The target is a helix-turn-helix transcriptional regulator from Actinomycetes.

Target sequence: MRETSLARMDCSIARTAEIIGDRWTLMIVRSMFAFKGLHRFEELRSELRIARNILSDRLGILIEHGIVEQRQYSDKPPRYEYHLTTAGKDLLPVILALLRWGDTYLMGEEGPPVILHHAECGHDMVPYLACSHCHQPVAARDVVGRDAASRRSPADLSGVSVDPTETGQEMEPPGGIEPPTFSLRVI

Starting binder: GITREDMKEYFRENLRMEGLTDEEITDDVLDEVIDNYVDPGIDDSMFEIEIVKMAVKFVEDYRKRNQ

Folding the sequences together gives this model.
């Protein structure tokens, strides 16, 4: 069977999904956050009821990519706990986004099985994305993308000047460099 | 590093988890799996998780020859 790899796409989401984009990997990562606190092989296996060889394979991948680290807790033989690194902990927003979507669309009338609580402010919470500039919630229709300047070809930068007088429209200032045309890529 | 006795302890545990009985997990079985099923390129720190695949493969082969 031909294997399809997302790792070669020029897309951050595709490259991330190649590493963590299966149900077992996501559930392993979720299980290591403090609200579950599972760090030993058999704890993870029992919680997830996952085949041992699949768990072994996924942990190896997570260690290889620096998402999980080993911490030795026994000497003879050497035994390890598995903990999220800083990069692994930075997946919390991804895990919470999955939880919010599942709570909204998959739990039906019973509602969410777990209520999140924000310890610092003392309230139950629903996580959301906010813009780093204006701090307002982000809606899907408000997000557009463009190629980063370092990725534009010379042809994209050499625009054809549109003379407003030829079109009969009131002038926009003639720019020295045309603004980048939005060119949406696989995100 | 990881010693042969460490490997025996890991395999005794993992072969039991894959369904062999204590009576089946003899010293001869432990010697066989260590000598014939351990990948020589395994990083010692990764042995605890890499051993699982070896144990699975050994038990599959063991059960086929004892049908």
């Amino acid at each position: 069977m031909r294997e399809t790899s997302l790792a070669r796409m020029d897309c951050s989401i595709a490259r991330t999904a190649e590493i963590i984009g299966d149900r077992w990997t996501l559930m392993i990562v979720r299980s290591m956050f403090a609200f579950k606190g599972l760090h030993r092989f058999e704890e993870l296996r029992s919680e997830l009821r996952i085949a041992r060889n699949i768990l072994s394979d996924r942990l190896g991948i997570l260690i290889e990519h620096g998402i999980v680290e080993q911490r030795q807790y026994s000497d003879k033989p050497p035994r390890y706990e598995y903990h999220l690194t800083t990069a692994g902990k930075d997946l919390l927003p991804v895990i919470l986004a999955l939880l919010r979507w599942g709570d909204t669309y998959l739990m039906g009338e019973e509602g969410p099985p777990v209520i999140l609580h924000h310890a610092e402010c003392g309230h139950d919470m629903v996580p959301y994305l906010a813009c780093s500039h204006c701090h307002q919630p982000v809606a899907a229709r408000d997000v557009v993308g463009r190629d980063a300047a370092s990725r534009r070809s010379p042809a994209d930068l050499s625009g054809v000047s549109v003379d407003p007088t030829e079109t009969g429209q009131e002038m926009e200032p003639p720019g020295g460099i045309e603004p980048p045309t939005f060119s949406l890529r696989v995100i | 590093g990881i010693t042969r006795e460490d490997m025996k302890e890991y395999f005794r545990e993992n072969l039991r988890m894959e369904g062999l009985t204590d009576e089946e997990i003899t010293d001869d079985v432990l010697d066989e799996v260590i000598d014939n099923y351990v990948d020589p390129g395994i990083d010692d720190s990764m042995f605890e998780i890499e051993i699982v695949k070896m144990a699975v493969k050994f038990v599959e082969d063991y059960r086929k020859r004892n049908q």

Every structure and binding outcome here comes from computation, not measurement.

## Step 1: M17Q/S45M

For the M17Q/S45M variant, the predicted binding affinity declines. On the binder's first helix, Q17 still lies against target R52; on its third, M45 keeps the backbone hydrogen bond to target Q70. Nearby, binder I49 loses target F41, while I49 and K53 settle against target S56. Losing that aromatic neighbour may matter, but we keep the starting design without knowing which mutation is responsible.

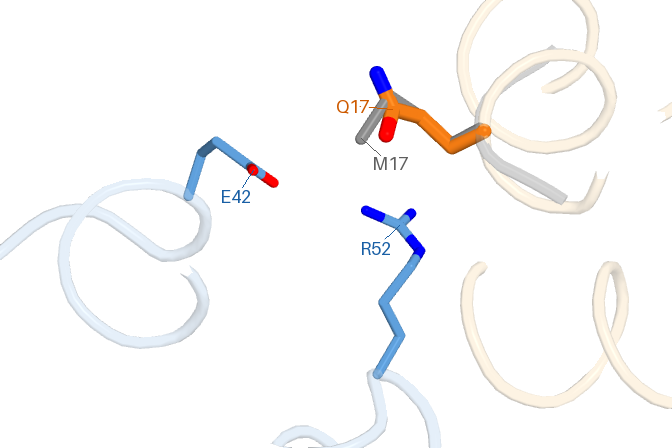
M17Q near target E42 and R52, with the old side chain gray, the new one orange and target residues blue. Dashes in these pictures mark polar contacts in a single prediction; the text counts only contacts that most of the models share.

## Step 2: D6T/I49M

Under D6T/I49M, the interface is predicted to become much weaker. Binder D6 rested against target P77, and I49 sat among the target's F41, L59 and Y82. The variant cannot be placed reliably, so we have no new contacts to read. Flexible methionine may suit that hydrophobic pocket less well than branched isoleucine.

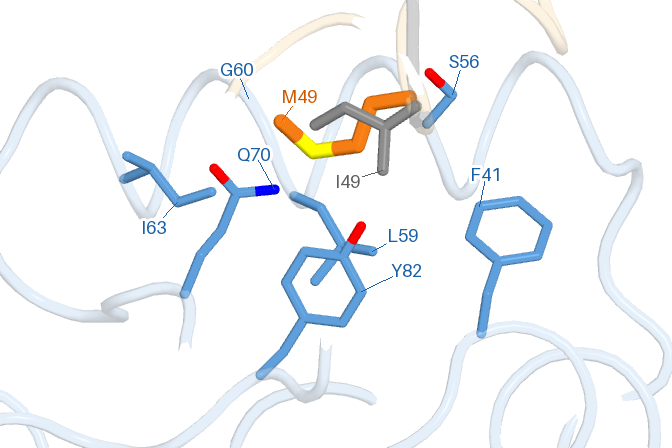
I49M among target F41, L59 and Y82.

## Step 3: E13W/M17K/E18Q/E48V

With E13W/M17K/E18Q/E48V, we get a large predicted regression from the running best. Binder E13 and E18 formed salt bridges to target R79 and R52, and E48 hydrogen-bonded to target Y82 and the Y80 backbone. Those acids are gone, and a lysine replaces the methionine beside R52. No dependable complex emerges, plausibly because this positive surface has lost its partners.

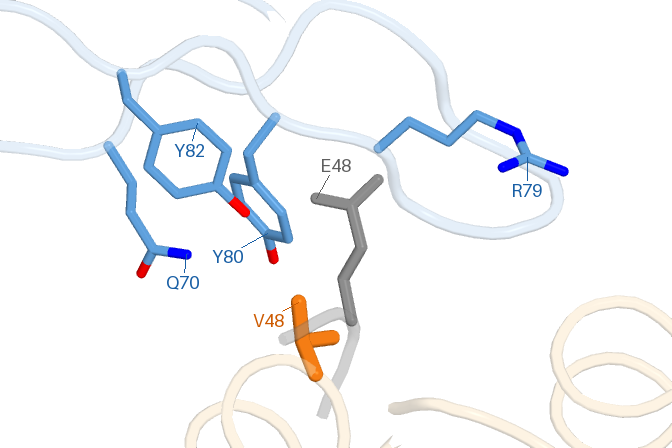
E48V laid onto the earlier pose, near target R79, Y80 and Y82.

## Step 4: D6E/E13R/S45T/M46T

The modelled grip of the D6E/E13R/S45T/M46T variant loosens. Binder E6 and T45 preserve the old contacts with target P77 and Q70. But R13 puts a positive charge beside target R79, and the shorter T46 gives up target I63, only grazing Q70. New contacts, an E48 salt bridge to target R79 and V56 against target N53, apparently fail to compensate.

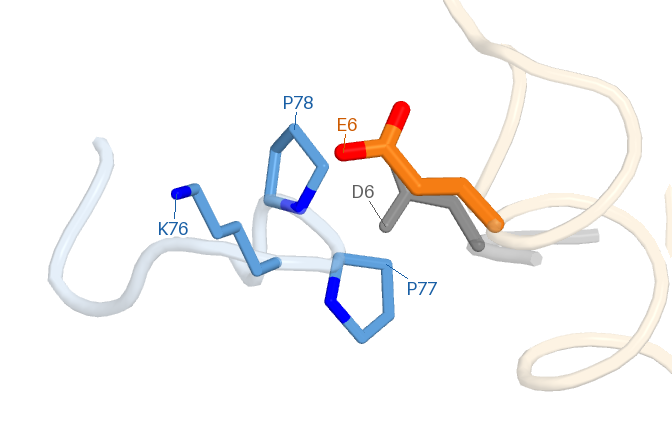
D6E beside target K76, P77 and P78.

## Step 5: E13F/E48Y/E50Q/V52T

For E13F/E48Y/E50Q/V52T, the computed affinity falls sharply. The binder again loses the acids at 13 and 48, along with the peripheral E50. Polar threonine replaces V52, which nestled against target F41, R52, N53 and S56. Any of these losses could contribute, since the variant's position is too uncertain to tell us.

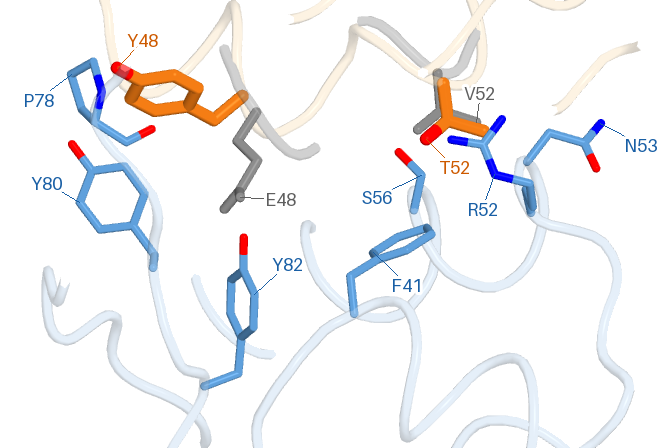
V52T and E48Y laid onto the earlier pose, near target F41, R52, Y80 and Y82.

## Step 6: D6E/E48W

Under D6E/E48W, we expect a far weaker interface, and no trustworthy binding arrangement appears. Binder E6 still allowed docking in step 4, so suspicion falls on W48. Tryptophan is bulky and cannot accept hydrogen bonds as glutamate did beside target Y80 and Y82.

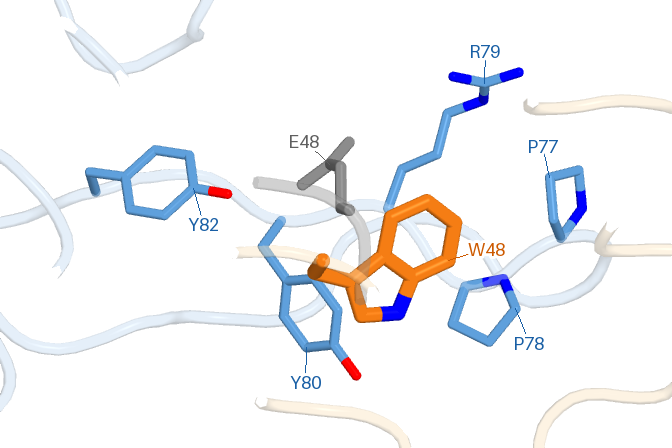
E48W laid onto the earlier pose, beside target R79, Y80 and Y82.

## Step 7: E9Q/V33A

E9Q/V33A is a predicted improvement on the running best. Binder Q9 leans on target P77 just as E9 did, minus the charge. Position 33, on the second helix, has no lasting contact with the target before or after. The contacts don't explain the gain, but we carry both mutations forward.

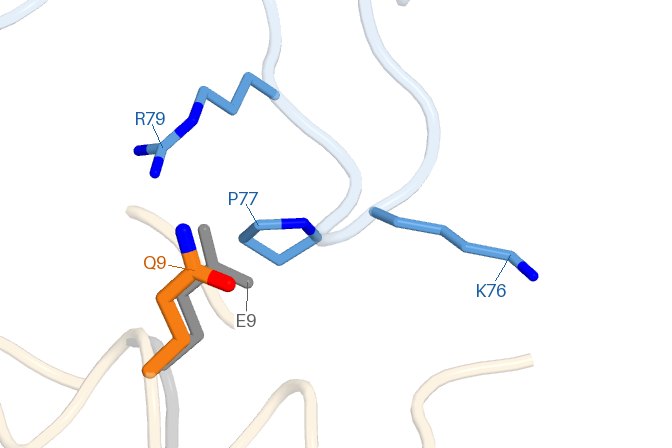
E9Q near target K76, P77 and R79.

## Step 8: S45P/I49F

The predicted grip of S45P/I49F loosens greatly, leaving no credible placement. Binder S45 touched target Y80 and hydrogen-bonded through its backbone to Q70. Proline has no backbone NH and can distort a helix, while phenylalanine at 49 may crowd the target's F41, L59 and Y82. Either could be the cause.

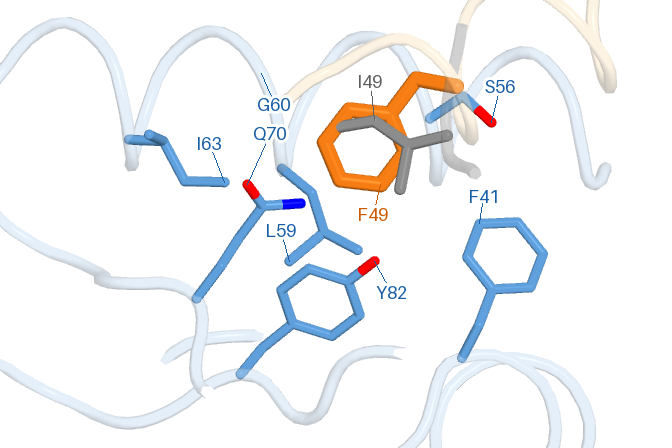
I49F among target F41, L59, I63 and Y82.

## Step 9: Y10I/D44E

For Y10I/D44E, the modelled affinity drops. Binder Y10 covered target P77 and P78 and hydrogen-bonded to the P78 backbone. Isoleucine, with neither ring nor hydroxyl, retains only P77. Binder position 44 just brushes target Y80 either way, so the tyrosine is the likelier loss.

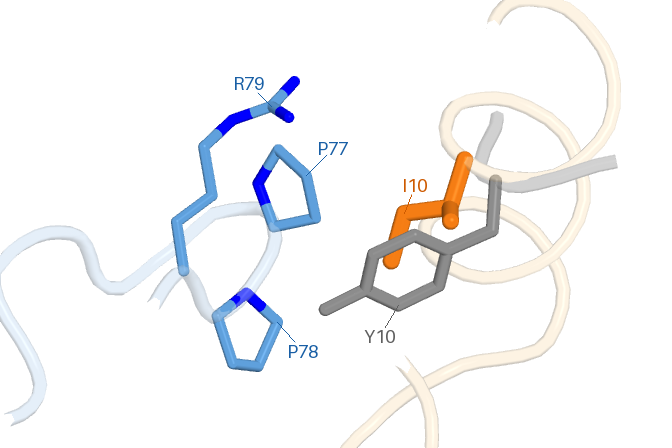
Y10I beside target P77, P78 and R79.

## Step 10: I2V/D6A/I49A/V52M

Under I2V/D6A/I49A/V52M, the computed interface becomes much weaker, with no reliable docking. Binder positions 2 and 6 shrink beside the target's proline loop. Alanine at 49 probably leaves the pocket underfilled, and methionine may be too long for valine's place against target F41. We cannot separate these effects.

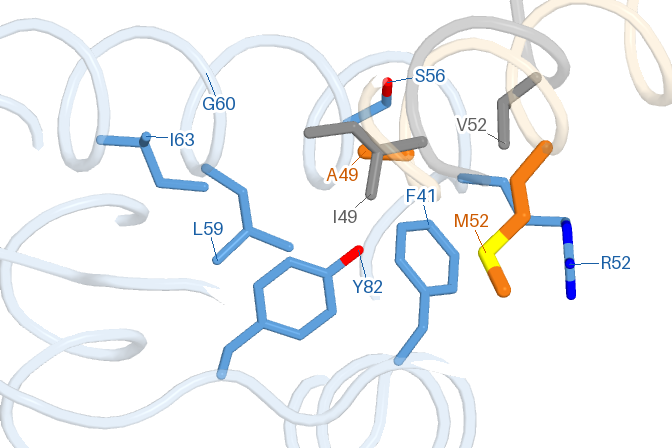
I49A and V52M near target F41, R52, L59 and Y82.

## Step 11: S45D/K53N

S45D/K53N brings essentially no predicted change from the running best. Binder D45 keeps both the backbone bond to target Q70 and the contact with Y80. At binder position 53, asparagine trades lysine's glancing touch on target S56 for a hydrogen bond to D57. An added hydrogen bond need not pay, perhaps because it competes with water. Neither mutation is kept.

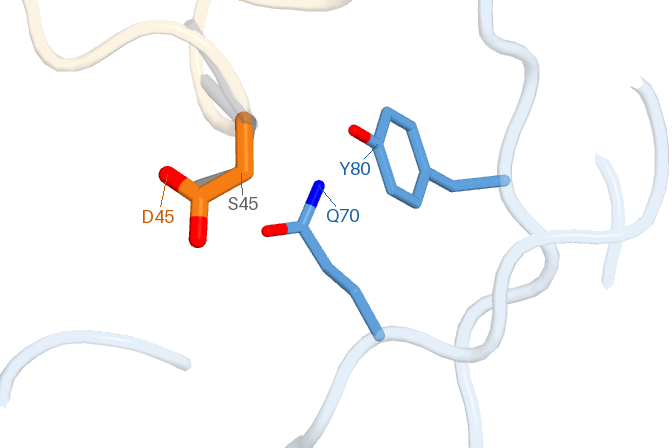
S45D beside target Q70 and Y80.

## Step 12: D6E/I49L

The expected grip of D6E/I49L tightens. Binder E6 touches target K76 and P77, where aspartate touched P77 and P78. L49 keeps isoleucine's neighbours, target F41, L59 and Y82, and its backbone bond to S56. Leucine has the same volume but branches farther out, which may fit better, though E6 could contribute too. This becomes the running best.

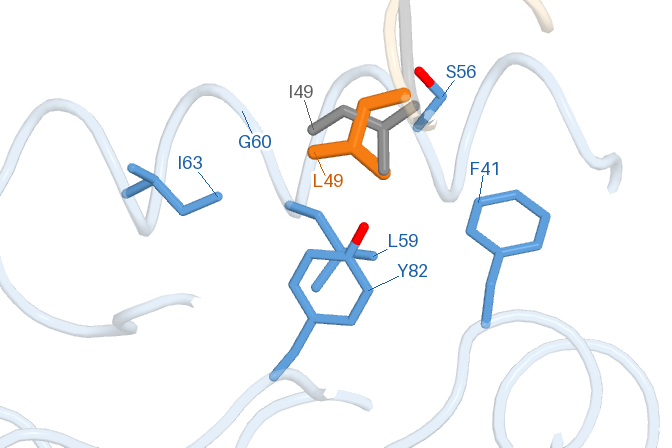
I49L among target F41, S56, L59 and Y82.

## Step 13: M17L/L49Y

For M17L/L49Y, the predicted affinity declines steeply. Binder L17 stays against target R52. Y49 keeps the S56 bond and Y82 contact, but leaves target F41 and L59 for G60, I63 and Q70. Binder M46 loses target I63, and E48 loses its bonds to Y80 and Y82, although S45 gains contacts with Q70 and Y80. The ring seems too large for leucine's site.

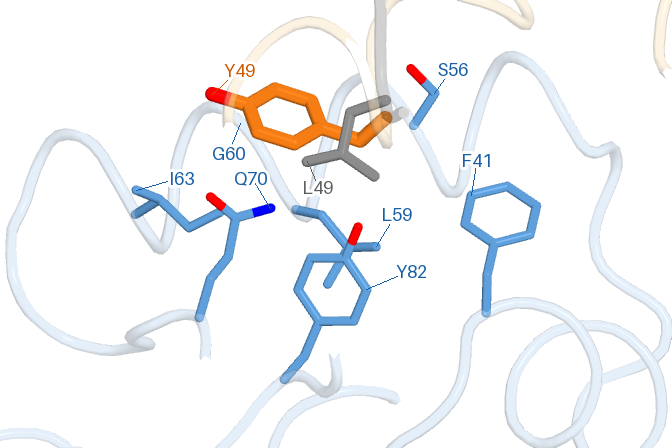
L49Y near target F41, L59, G60, I63 and Q70.

## Step 14: Q9R/V56A

Under Q9R/V56A, the modelled interface is about as strong as before. Binder R9 keeps target P77 and reaches K76, hydrogen-bonding to its backbone, while A56 loses valine's faint contact with target N53. The effects may cancel, or both may be small. The running best stands.

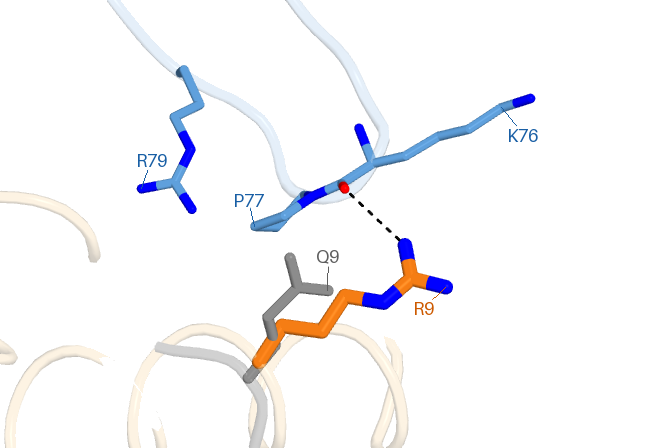
Q9R beside target K76, P77 and R79.

## Step 15: M17W/L49Y

M17W/L49Y is a major predicted regression. Binder W17 adds target E42 to its R52 contact, and S45 gains Y80. But Y49 again moves from target F41 and L59 toward G60, I63 and Q70; binder M46 again loses I63, and I2 loses P78. The same shift with a different residue at 17 points toward the tyrosine.

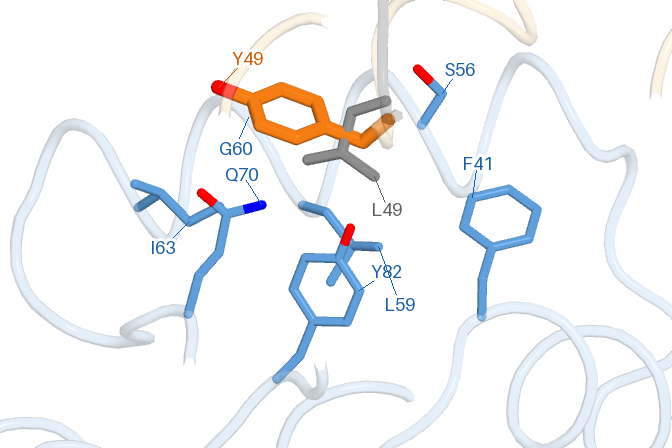
L49Y near target F41, L59, I63 and Y82.

## Step 16: E6D/N14D/M17A/V56T

The computed grip of E6D/N14D/M17A/V56T tightens. Binder D14 turns a hydrogen bond with target R52 into a salt bridge, while E18 loses its own, and the small A17 still touches that arginine. D6 returns to target P77 and P78, and T56 sits more firmly against N53. Binder Y10 also gains target R79, and S45 adds contacts with Q70 and Y80. A better-placed acid is a plausible explanation, though untested alone. All four mutations go forward.

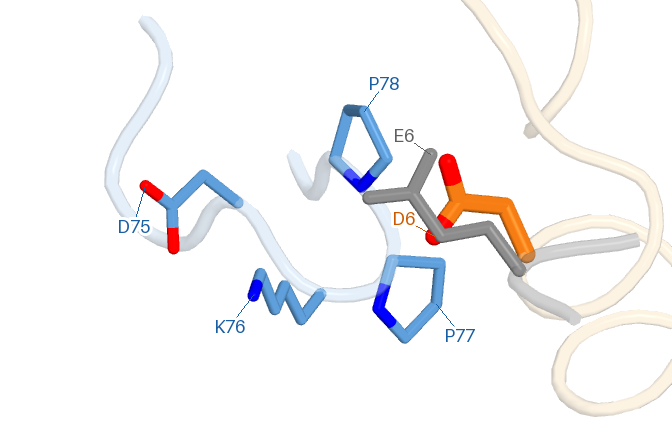
E6D beside target D75, K76, P77 and P78.

## Step 17: S45P/M46F

For S45P/M46F, the expected affinity falls a long way. Binder F46 keeps methionine's contact with target I63. P45, however, loses the hydrogen bonds to Q70 and only skims Y80, and binder E48 loses its bond to the Y80 backbone. As in step 8, proline is a suspect.

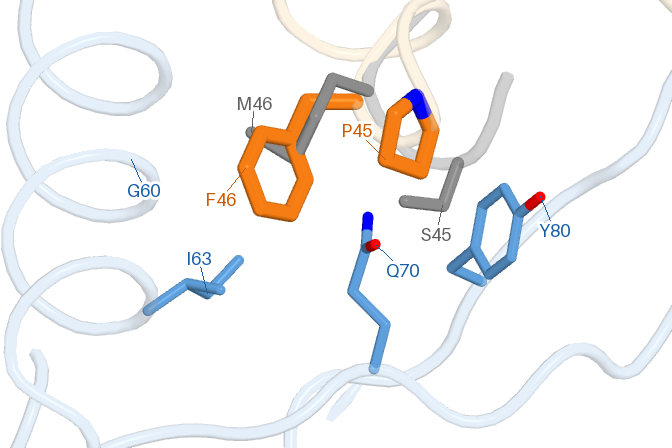
M46F and S45P near target I63, Q70 and Y80.

## Step 18: Y10I/D14Q

Under Y10I/D14Q, the predicted interface becomes far weaker. Binder I10 holds only target P77, giving up P78, its backbone bond and R79. Neutral Q14 scarcely reaches target R52, and binder E48 no longer lies against R79. The drop is larger than with Y10I/D44E, suggesting that the salt bridge matters too.

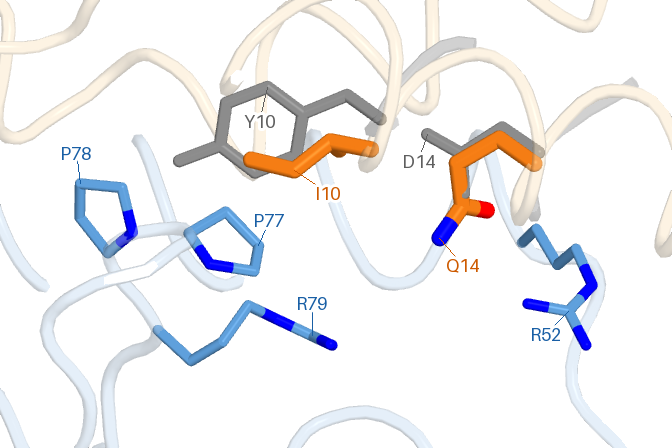
Y10I and D14Q near target R52, P77, P78 and R79.

## What the target wants

The best design overall comes from step 16. It differs from the start by E9Q/N14D/M17A/V33A/I49L/V56T and is predicted to bind far better, with a confidently modelled interface.

Final binder: GITREDMKQYFREDLRAEGLTDEEITDDVLDEAIDNYVDPGIDDSMFELEIVKMATKFVEDYRKRNQ

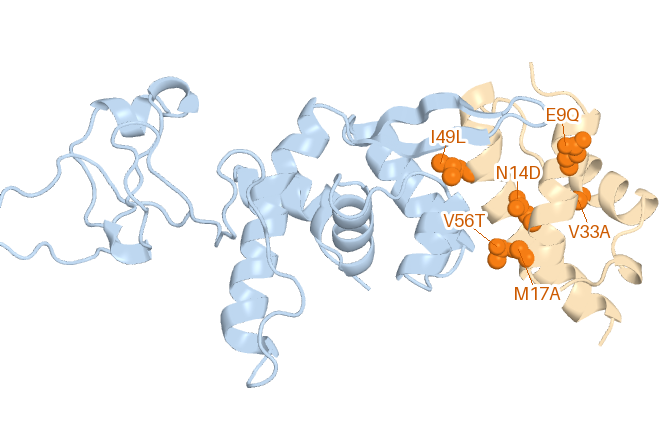
The final complex, with the target pale blue, the binder pale orange and side chains that differ from the start as orange spheres.

Since mutations always came in groups, our conclusions about single positions are inferences. On the binder's third helix, the predictions favor a medium, branched hydrophobic residue at 49, with leucine best placed so far among target F41, L59 and Y82. They favor keeping V52 against target F41, M46 against I63, and a residue at 45 that preserves the backbone bond to Q70, such as serine or aspartate.

They also favor acids facing the target's arginines: binder D14 for R52, and E13 and E48 for R79, with E48 also bonding to Y80 and Y82. Binder Y10 supplies a ring and a hydrogen bond for the target's P77 and P78 loop. Binder positions 6, 9, 17, 53 and 56 appear more accommodating.

The predictions argue against aromatics, alanine or methionine at binder position 49, proline at 45, isoleucine at 10, and giving up the acids at 13, 14 or 48.